A binder at this site faces mixed chemistry: it must cover exposed hydrophobic side chains while accommodating acidic and basic neighbours that are costly to strip of water. The target is a thioredoxin family protein from Flaviflexus, possibly a single domain of it.

Target: MSCEALFFTAPWCDPCRQAAPIFSEVMREANLPSTIVDVDLTPDLADRFGVERLPTLVIVSDGVLRGSLTGSRPKAEVRSFVDSALGEVDPPVLPTVAD

Starting 90-residue minibinder: SNESIGEQMLRFRRRFLELLAELERYDPEVAARYEDDVAESRELAELYEAKGGRLDPAEERRVRRMAFKLGAFIDEIEARLAELKAAEAQ

In silico complex, binder last:
């Protein structure tokens, strides 16, 4: 089973600067592959996952959206979100990314 | 939904202006800090409407950037208003 994180950001986003080190730390602790997505460079991904706010952290497993967390959040909240998305609670069924 | 990025920007701009007007009643100095953003959002709203939503790629990037900035401003102002209202209720 393949899980990964997408961190939606932009260089002009001040809250993203606060969130980035927290995101990086939680991803490292969770041993979760992650990608930083610049919404100016890759708008299709933001559209596909319905991302309207920055920063937004999205967890995807086998092309299925497991959950999203919007805003700059304390580390404990980000960690709790990631743990829930990875397997303790099934998230609502959301639009999938299809090949 | 099938909402375009320009339609999202217009929707966020309406909410932003509503919130900003409310913030001005509580804290006009902080509200005034958004003056340049208000002007830029108006320029982009007028551009989007004048072109019937048919933007070239550079214009679309400006509109997308504004949509995300407005979303951030909405979140900031809502949080500030909640603090100010809680303090007033004491």
């Amino acid at each position: 089973m393949s899980c990964e994180a997408l961190f939606f950001t932009a260089p002009w986003c001040d809250p993203c600067r606060q969130a980035a080190p927290i995101f990086s730390e939680v991803m490292r602790e969770a041993n979760l592959p992650s990608t930083i997505v610049d919404v100016d460079l890759t708008p299709d991904l933001a559209d596909r996952f319905g991302v309207e706010r920055l920063p937004t952290l999205v967890i995807v497993s086998d092309g299925v959206l497991r959950g999203s967390l919007t805003g700059s959040r304390p580390k404990a909240e980000v960690r709790s979100f990631v743990d829930s998305a990875l397997g303790e609670v099934d998230p609502p069924v959301l639009p999938t990314v299809a090949d | 939904s099938n909402e375009s990025i320009g339609e999202q920007m217009l929707r966020f701009r309406r909410r932003f202006l509503e919130l900003l007007a409310e913030l001005e009643r509580y804290d006009p100095e902080v509200a005034a800090r958004y003056e340049d953003d208000v002007a830029e959002s108006r320029e982009l709203a007028e551009l989007y409407e004048a072109k019937g939503g048919r933007l070239d790629p550079a214009e679309e990037r400006r509109v997308r950037r504004m949509a995300f900035k407005l979303g951030a401003f909405i979140d900031e102002i809502e949080a500030r208003l909640a603090e100010l209202k809680a303090a007033e209720a004491q």

All structures and binding outcomes here come from a prediction model, not from measurement. Each trial changes the parent, the best binder so far. Residues belong to the binder unless identified as the target's.

## Trial 1

Problem: What follows from Q to F at position 8 and D to N at position 75?

Solution: The variant ranks far worse. In the parent, Q8 on helix 1 rests against target E52, and D75 on helix 3 forms a salt bridge with target R53. Neutral asparagine cannot keep that charge pair, which may help explain why no reliable pose emerges.

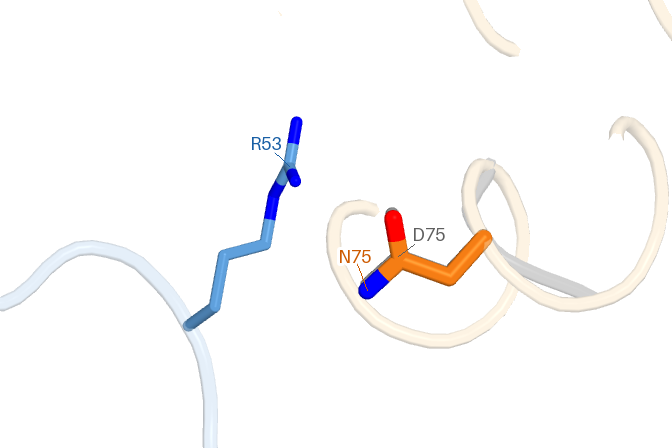
D to N at position 75 near target R53, overlaid on the parent's pose, with the old side chain gray, the new orange and the target blue. Here and below, any dashes link polar atoms that lie close in one sampled model; only those that persist from model to model count as bonds in the text.

## Trial 2

Problem: How do Q to L at position 8 and R to K at position 11 fare?

Solution: Predicted binding is weaker. Both original residues meet target E52, R11 through a salt bridge. The new pose is uncertain, but leucine cannot hydrogen-bond through its side chain, and lysine may grip the carboxylate less well than arginine.

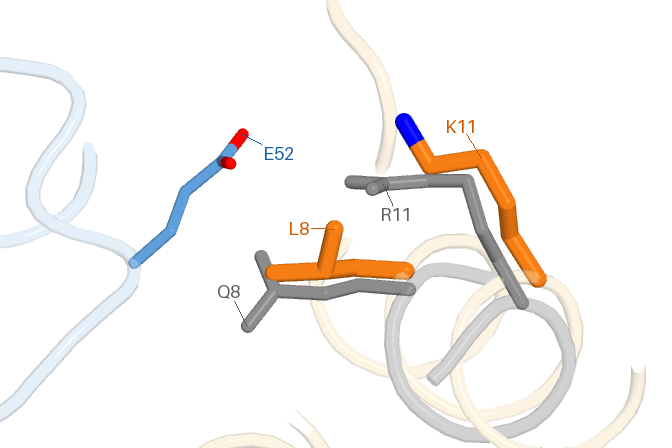
Q to L at position 8 and R to K at position 11, beside target E52.

## Trial 3

Problem: What about R to V at position 64 with G to D at position 71?

Solution: By the model, binding is much less likely. The parent's R64 lies against target P43, while G71 grazes target R53. Valine shortens the reach and aspartate may crowd the interface, though no dependable pose shows either effect.

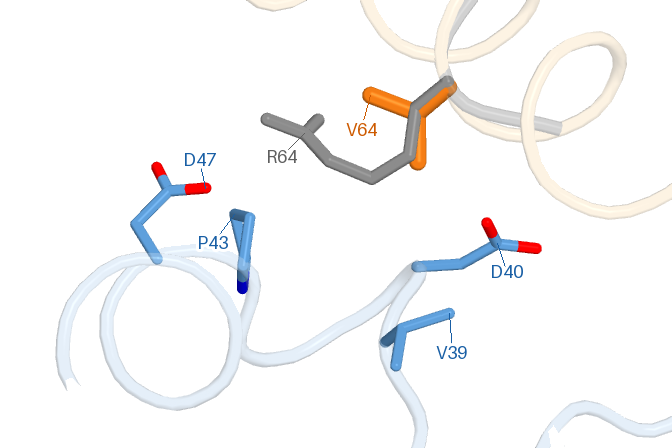
R to V at position 64 on the parent's pose, near target P43 and D47.

## Trial 4

Problem: What comes of R to Y at position 61 and F to E at position 68?

Solution: Predicted affinity is far lower. R61 only brushes target D40, but F68 nestles among target W12, V39, V51, E52, R53 and L54. Putting a charge in this largely hydrophobic patch plausibly explains the lack of a settled pose.

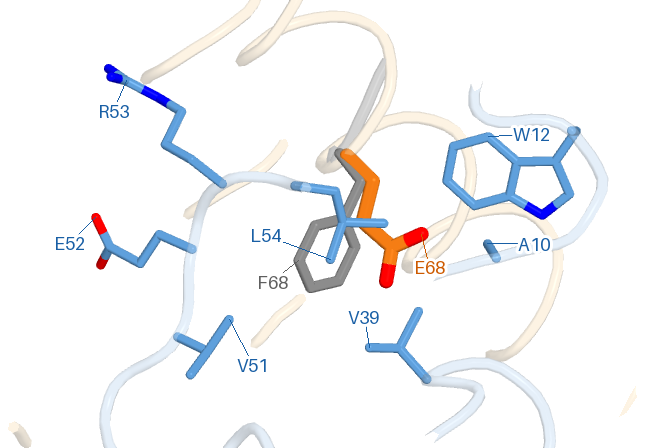
F to E at position 68 on the parent's pose, among target W12, V39, V51 and L54.

## Trial 5

Problem: How do E to K at position 3, Q to M at position 8 and D to A at position 75 combine?

Solution: They rank far worse, with no clear placement. Lysine could relieve repulsion between loop residue E3 and target E52. However, methionine removes a polar neighbour of that glutamate, and alanine cannot bridge to target R53.

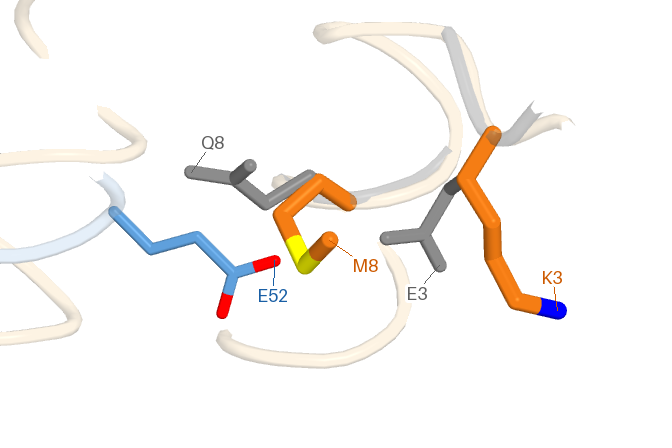
Q to M at position 8 and E to K at position 3 on the parent's pose, near target E52.

## Trial 6

Problem: What do Q to R at position 8 and R to I at position 62 do?

Solution: Predicted binding is stronger, and this becomes the parent. R8 keeps contact with target E52 and adds salt bridges to target D47 and E52. Position 62 has no lasting contact either way, so the new charge pairs are the likelier cause, though neither change is tested alone.

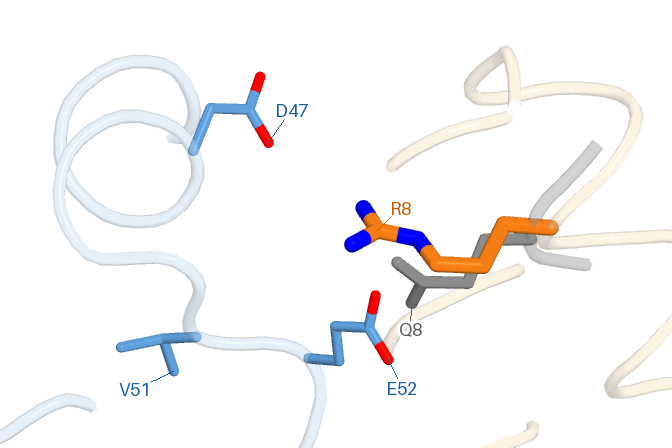
Q to R at position 8, with target D47, V51 and E52.

## Trial 7

Problem: Where do R to I at position 8 and I to E at position 74 lead?

Solution: The design ranks worse. E74 bridges to target R53, which I74 only skims, but I8 gives up both salt bridges and scarcely reaches target E52. The new pair apparently fails to repay that loss.

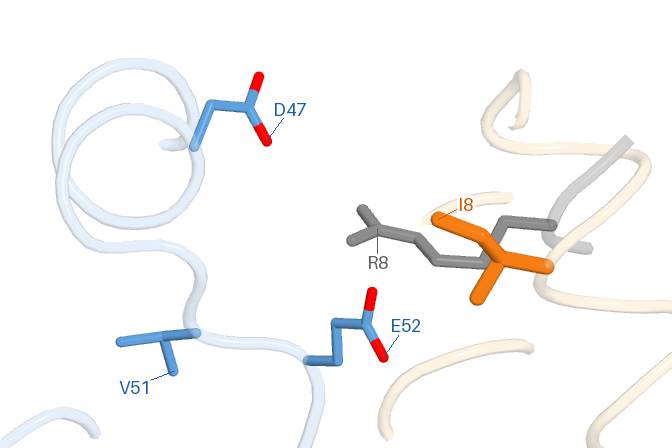
R to I at position 8, with target D47, V51 and E52.

## Trial 8

Problem: What happens with R to Y at position 65, F to D at position 68 and D to E at position 75?

Solution: Predicted affinity drops sharply, and the pose is unresolved. In this parent, R65 lightly touches target W12 and D40, and D75 pairs with target R53. Glutamate preserves that acidic charge, so suspicion falls mainly on replacing the hydrophobic F68 ring with a carboxylate.

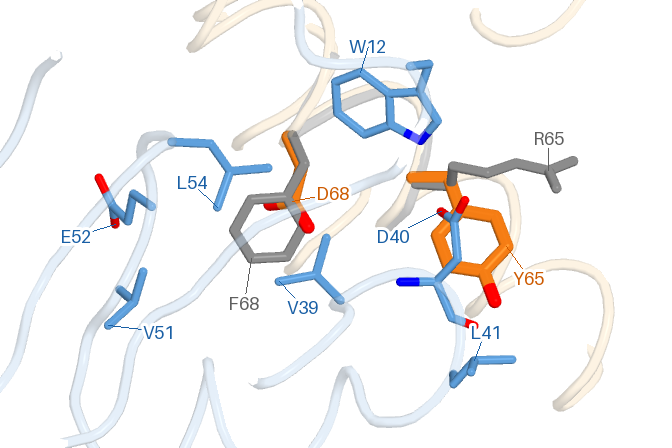
F to D at position 68 and R to Y at position 65 on the parent's pose, near target W12, V39 and D40.

## Trial 9

Problem: How do D to Y at position 75 and E to H at position 76 compare with the parent?

Solution: They rank far worse, without a trustworthy pose. E76 has no stable target partner, whereas D75 pairs with target R53. Trading that small acid for a bulky neutral ring is the likelier liability.

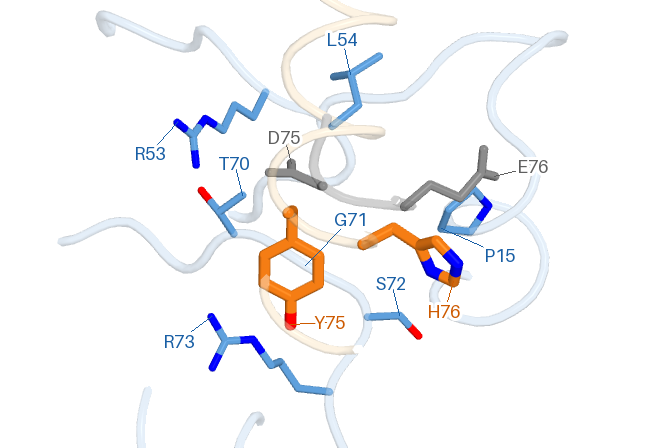
D to Y at position 75 and E to H at position 76, near target P15 and R53.

## Trial 10

Problem: What results from F to H at position 12, F to Y at position 68 and K to P at position 69?

Solution: The model finds binding far less likely. The parent's F12 leans on target E52 and R53, and K69 on target W12. Histidine and tyrosine add polarity, while proline may disrupt helix 3; the uncertain pose cannot separate these effects.

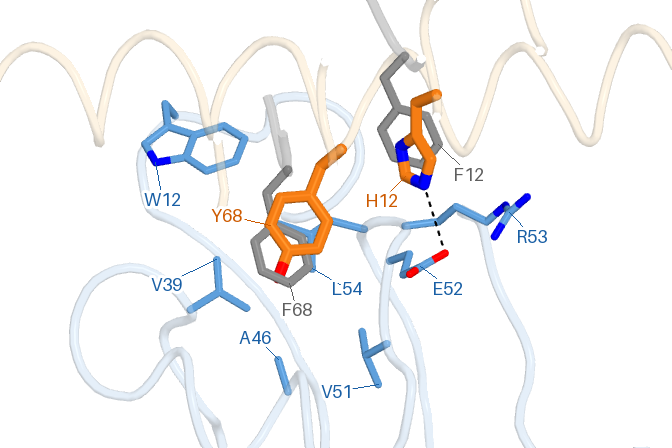
F to Y at position 68 and F to H at position 12, near target W12, E52 and R53.

## Trial 11

Problem: What about Y to F at position 48, A to V at position 72 and E to F at position 78?

Solution: Predicted affinity is much higher, and all three changes carry forward. V72 reaches target P15, a hydrophobic contact that alanine lacks. Positions 48, on helix 2, and 78 make no persistent target contact before or after, but may contribute indirectly.

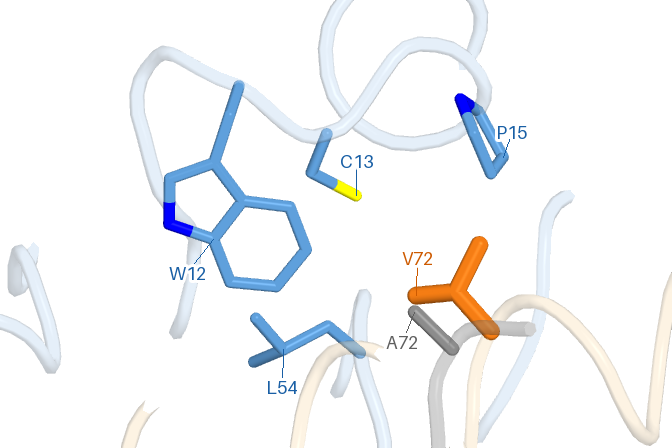
A to V at position 72, beside target W12, C13 and P15.

## Trial 12

Problem: What is the effect of E to I at position 3 and R to Y at position 64?

Solution: Predicted binding weakens. Y64 still touches target P43 but loses this parent's salt bridge to target D47. That loss seems to outweigh both the removal of a like charge near target E52 and new packing of E76 against target P15.

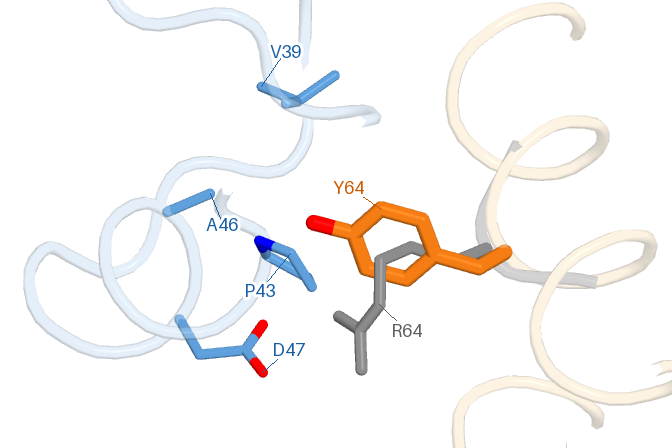
R to Y at position 64, near target P43 and D47.

## Trial 13

Problem: How do R to I at position 65 and D to Y at position 75 fare?

Solution: The variant ranks far worse and cannot be placed reliably. In the parent, R65 lies against target W12 and bridges to target D40, while D75 bridges to target R53. Neutral replacements forfeit both charge pairs, a probable cause.

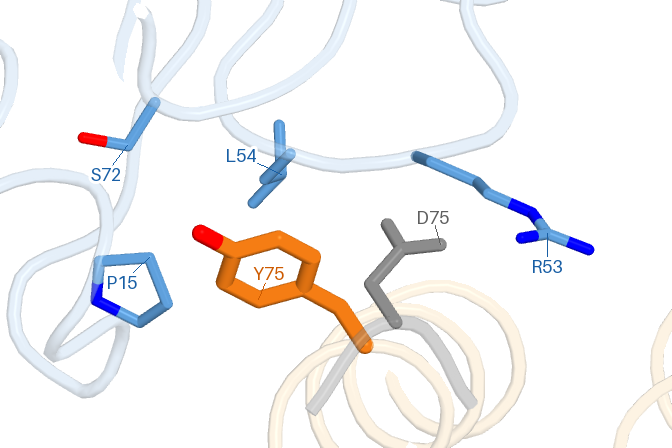
D to Y at position 75, near target P15, R53 and L54.

## Trial 14

Problem: What follows from F to R at position 12 and G to Y at position 71?

Solution: Predicted affinity is lower. R12 trades aromatic packing for a salt bridge to target E52, and Y71 settles against target E52 and R53. However, R8 loses its packing and R11 its bridge to target E52, suggesting that the newcomers displace more useful contacts.

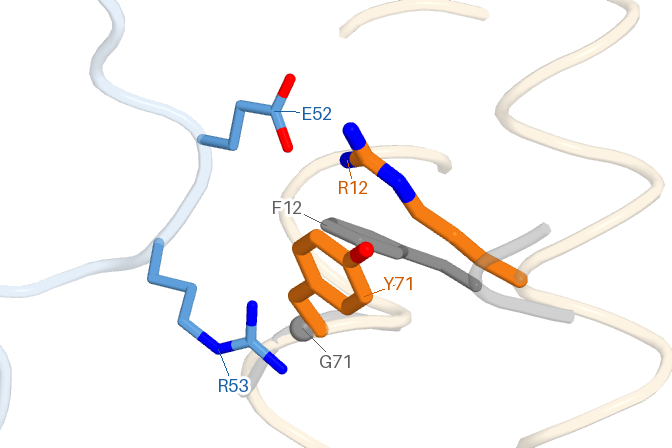
F to R at position 12 and G to Y at position 71, with target E52 and R53.

## Trial 15

Problem: What comes of R to D at position 64, F to W at position 68 and V to L at position 72?

Solution: Binding becomes much less likely, by the model, with no convincing pose. D64 may repel target D47, formerly its salt-bridge partner. W68 and L72 stay hydrophobic but may be too large for the spaces beside target W12 and P15.

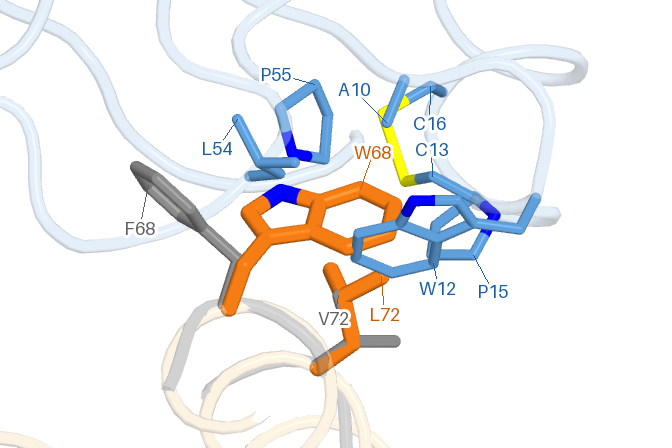
F to W at position 68 and V to L at position 72 on the parent's pose, near target W12, P15 and L54.

## Trial 16

Problem: How do R to F at position 13, G to R at position 71 and R to I at position 80 combine?

Solution: They rank far worse. Positions 13 and 80 have no steady partners on the target, but R71 presses a positive charge against target R53. Repulsion may shift the interface: R8 packing and the R11 bridge at target E52 disappear, and E76 approaches the similarly charged target D14.

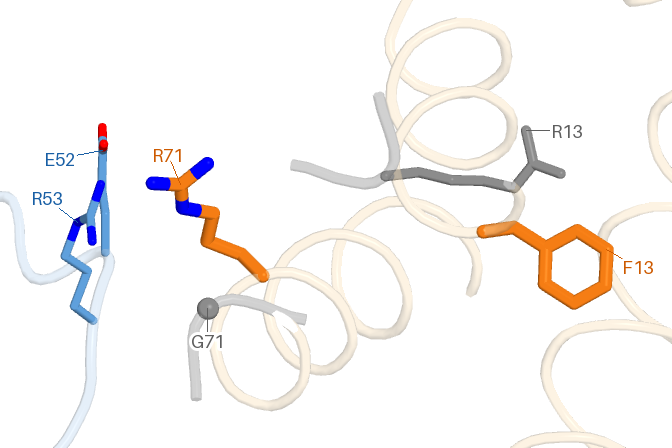
G to R at position 71 and R to F at position 13, with target E52 and R53.

## Trial 17

Problem: What happens with K to E at position 69 and E to A at position 76?

Solution: Predicted binding is stronger, and both changes are kept. E69 rests on target W12 just as lysine does, A76 loses a faint touch with target P15, and F68 no longer lies against target R53. These contacts do not explain the gain.

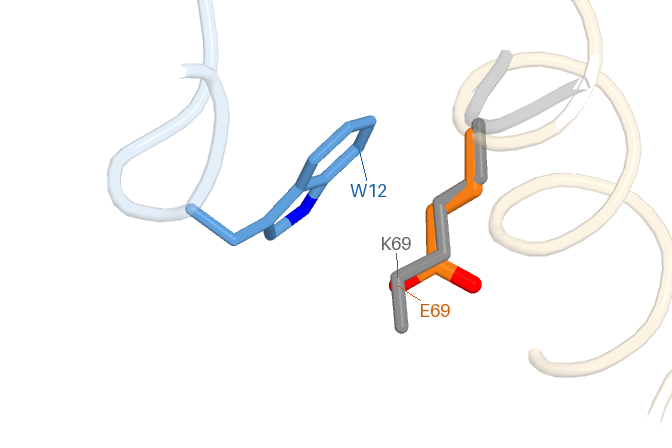
K to E at position 69, beside target W12.

## What this target wants

The best design comes from trial 17, retains the changes of trials 6 and 11, and ranks far better than the start.

Final sequence: SNESIGERMLRFRRRFLELLAELERYDPEVAARYEDDVAESRELAELFEAKGGRLDPAEERIVRRMAFELGVFIDAIFARLAELKAAEAQ

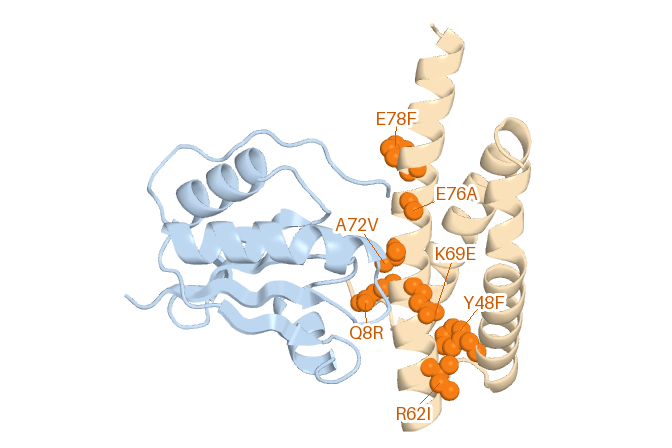
The final complex, with the target pale blue, the binder pale orange and side chains that differ from the start as orange spheres.

The predictions favor a hydrophobic centre on helix 3: phenylalanine at position 68 against target W12, V39, V51 and L54, and valine at 72 against target W12 and P15. In the confidently modelled final complex, R65 and E69 also flank target W12, R64 meets target P43, and F78 reaches target A98.

Around that centre they favor complementary charge, with arginines at 8 and 11 for target E52, aspartate at 75 for target R53, and F12 lying across both target residues. Designs rank worse with an acid at 68, a neutral residue at 75, or replacements for R64 or G71. Because every trial combines changes, these preferences for individual positions remain inferences.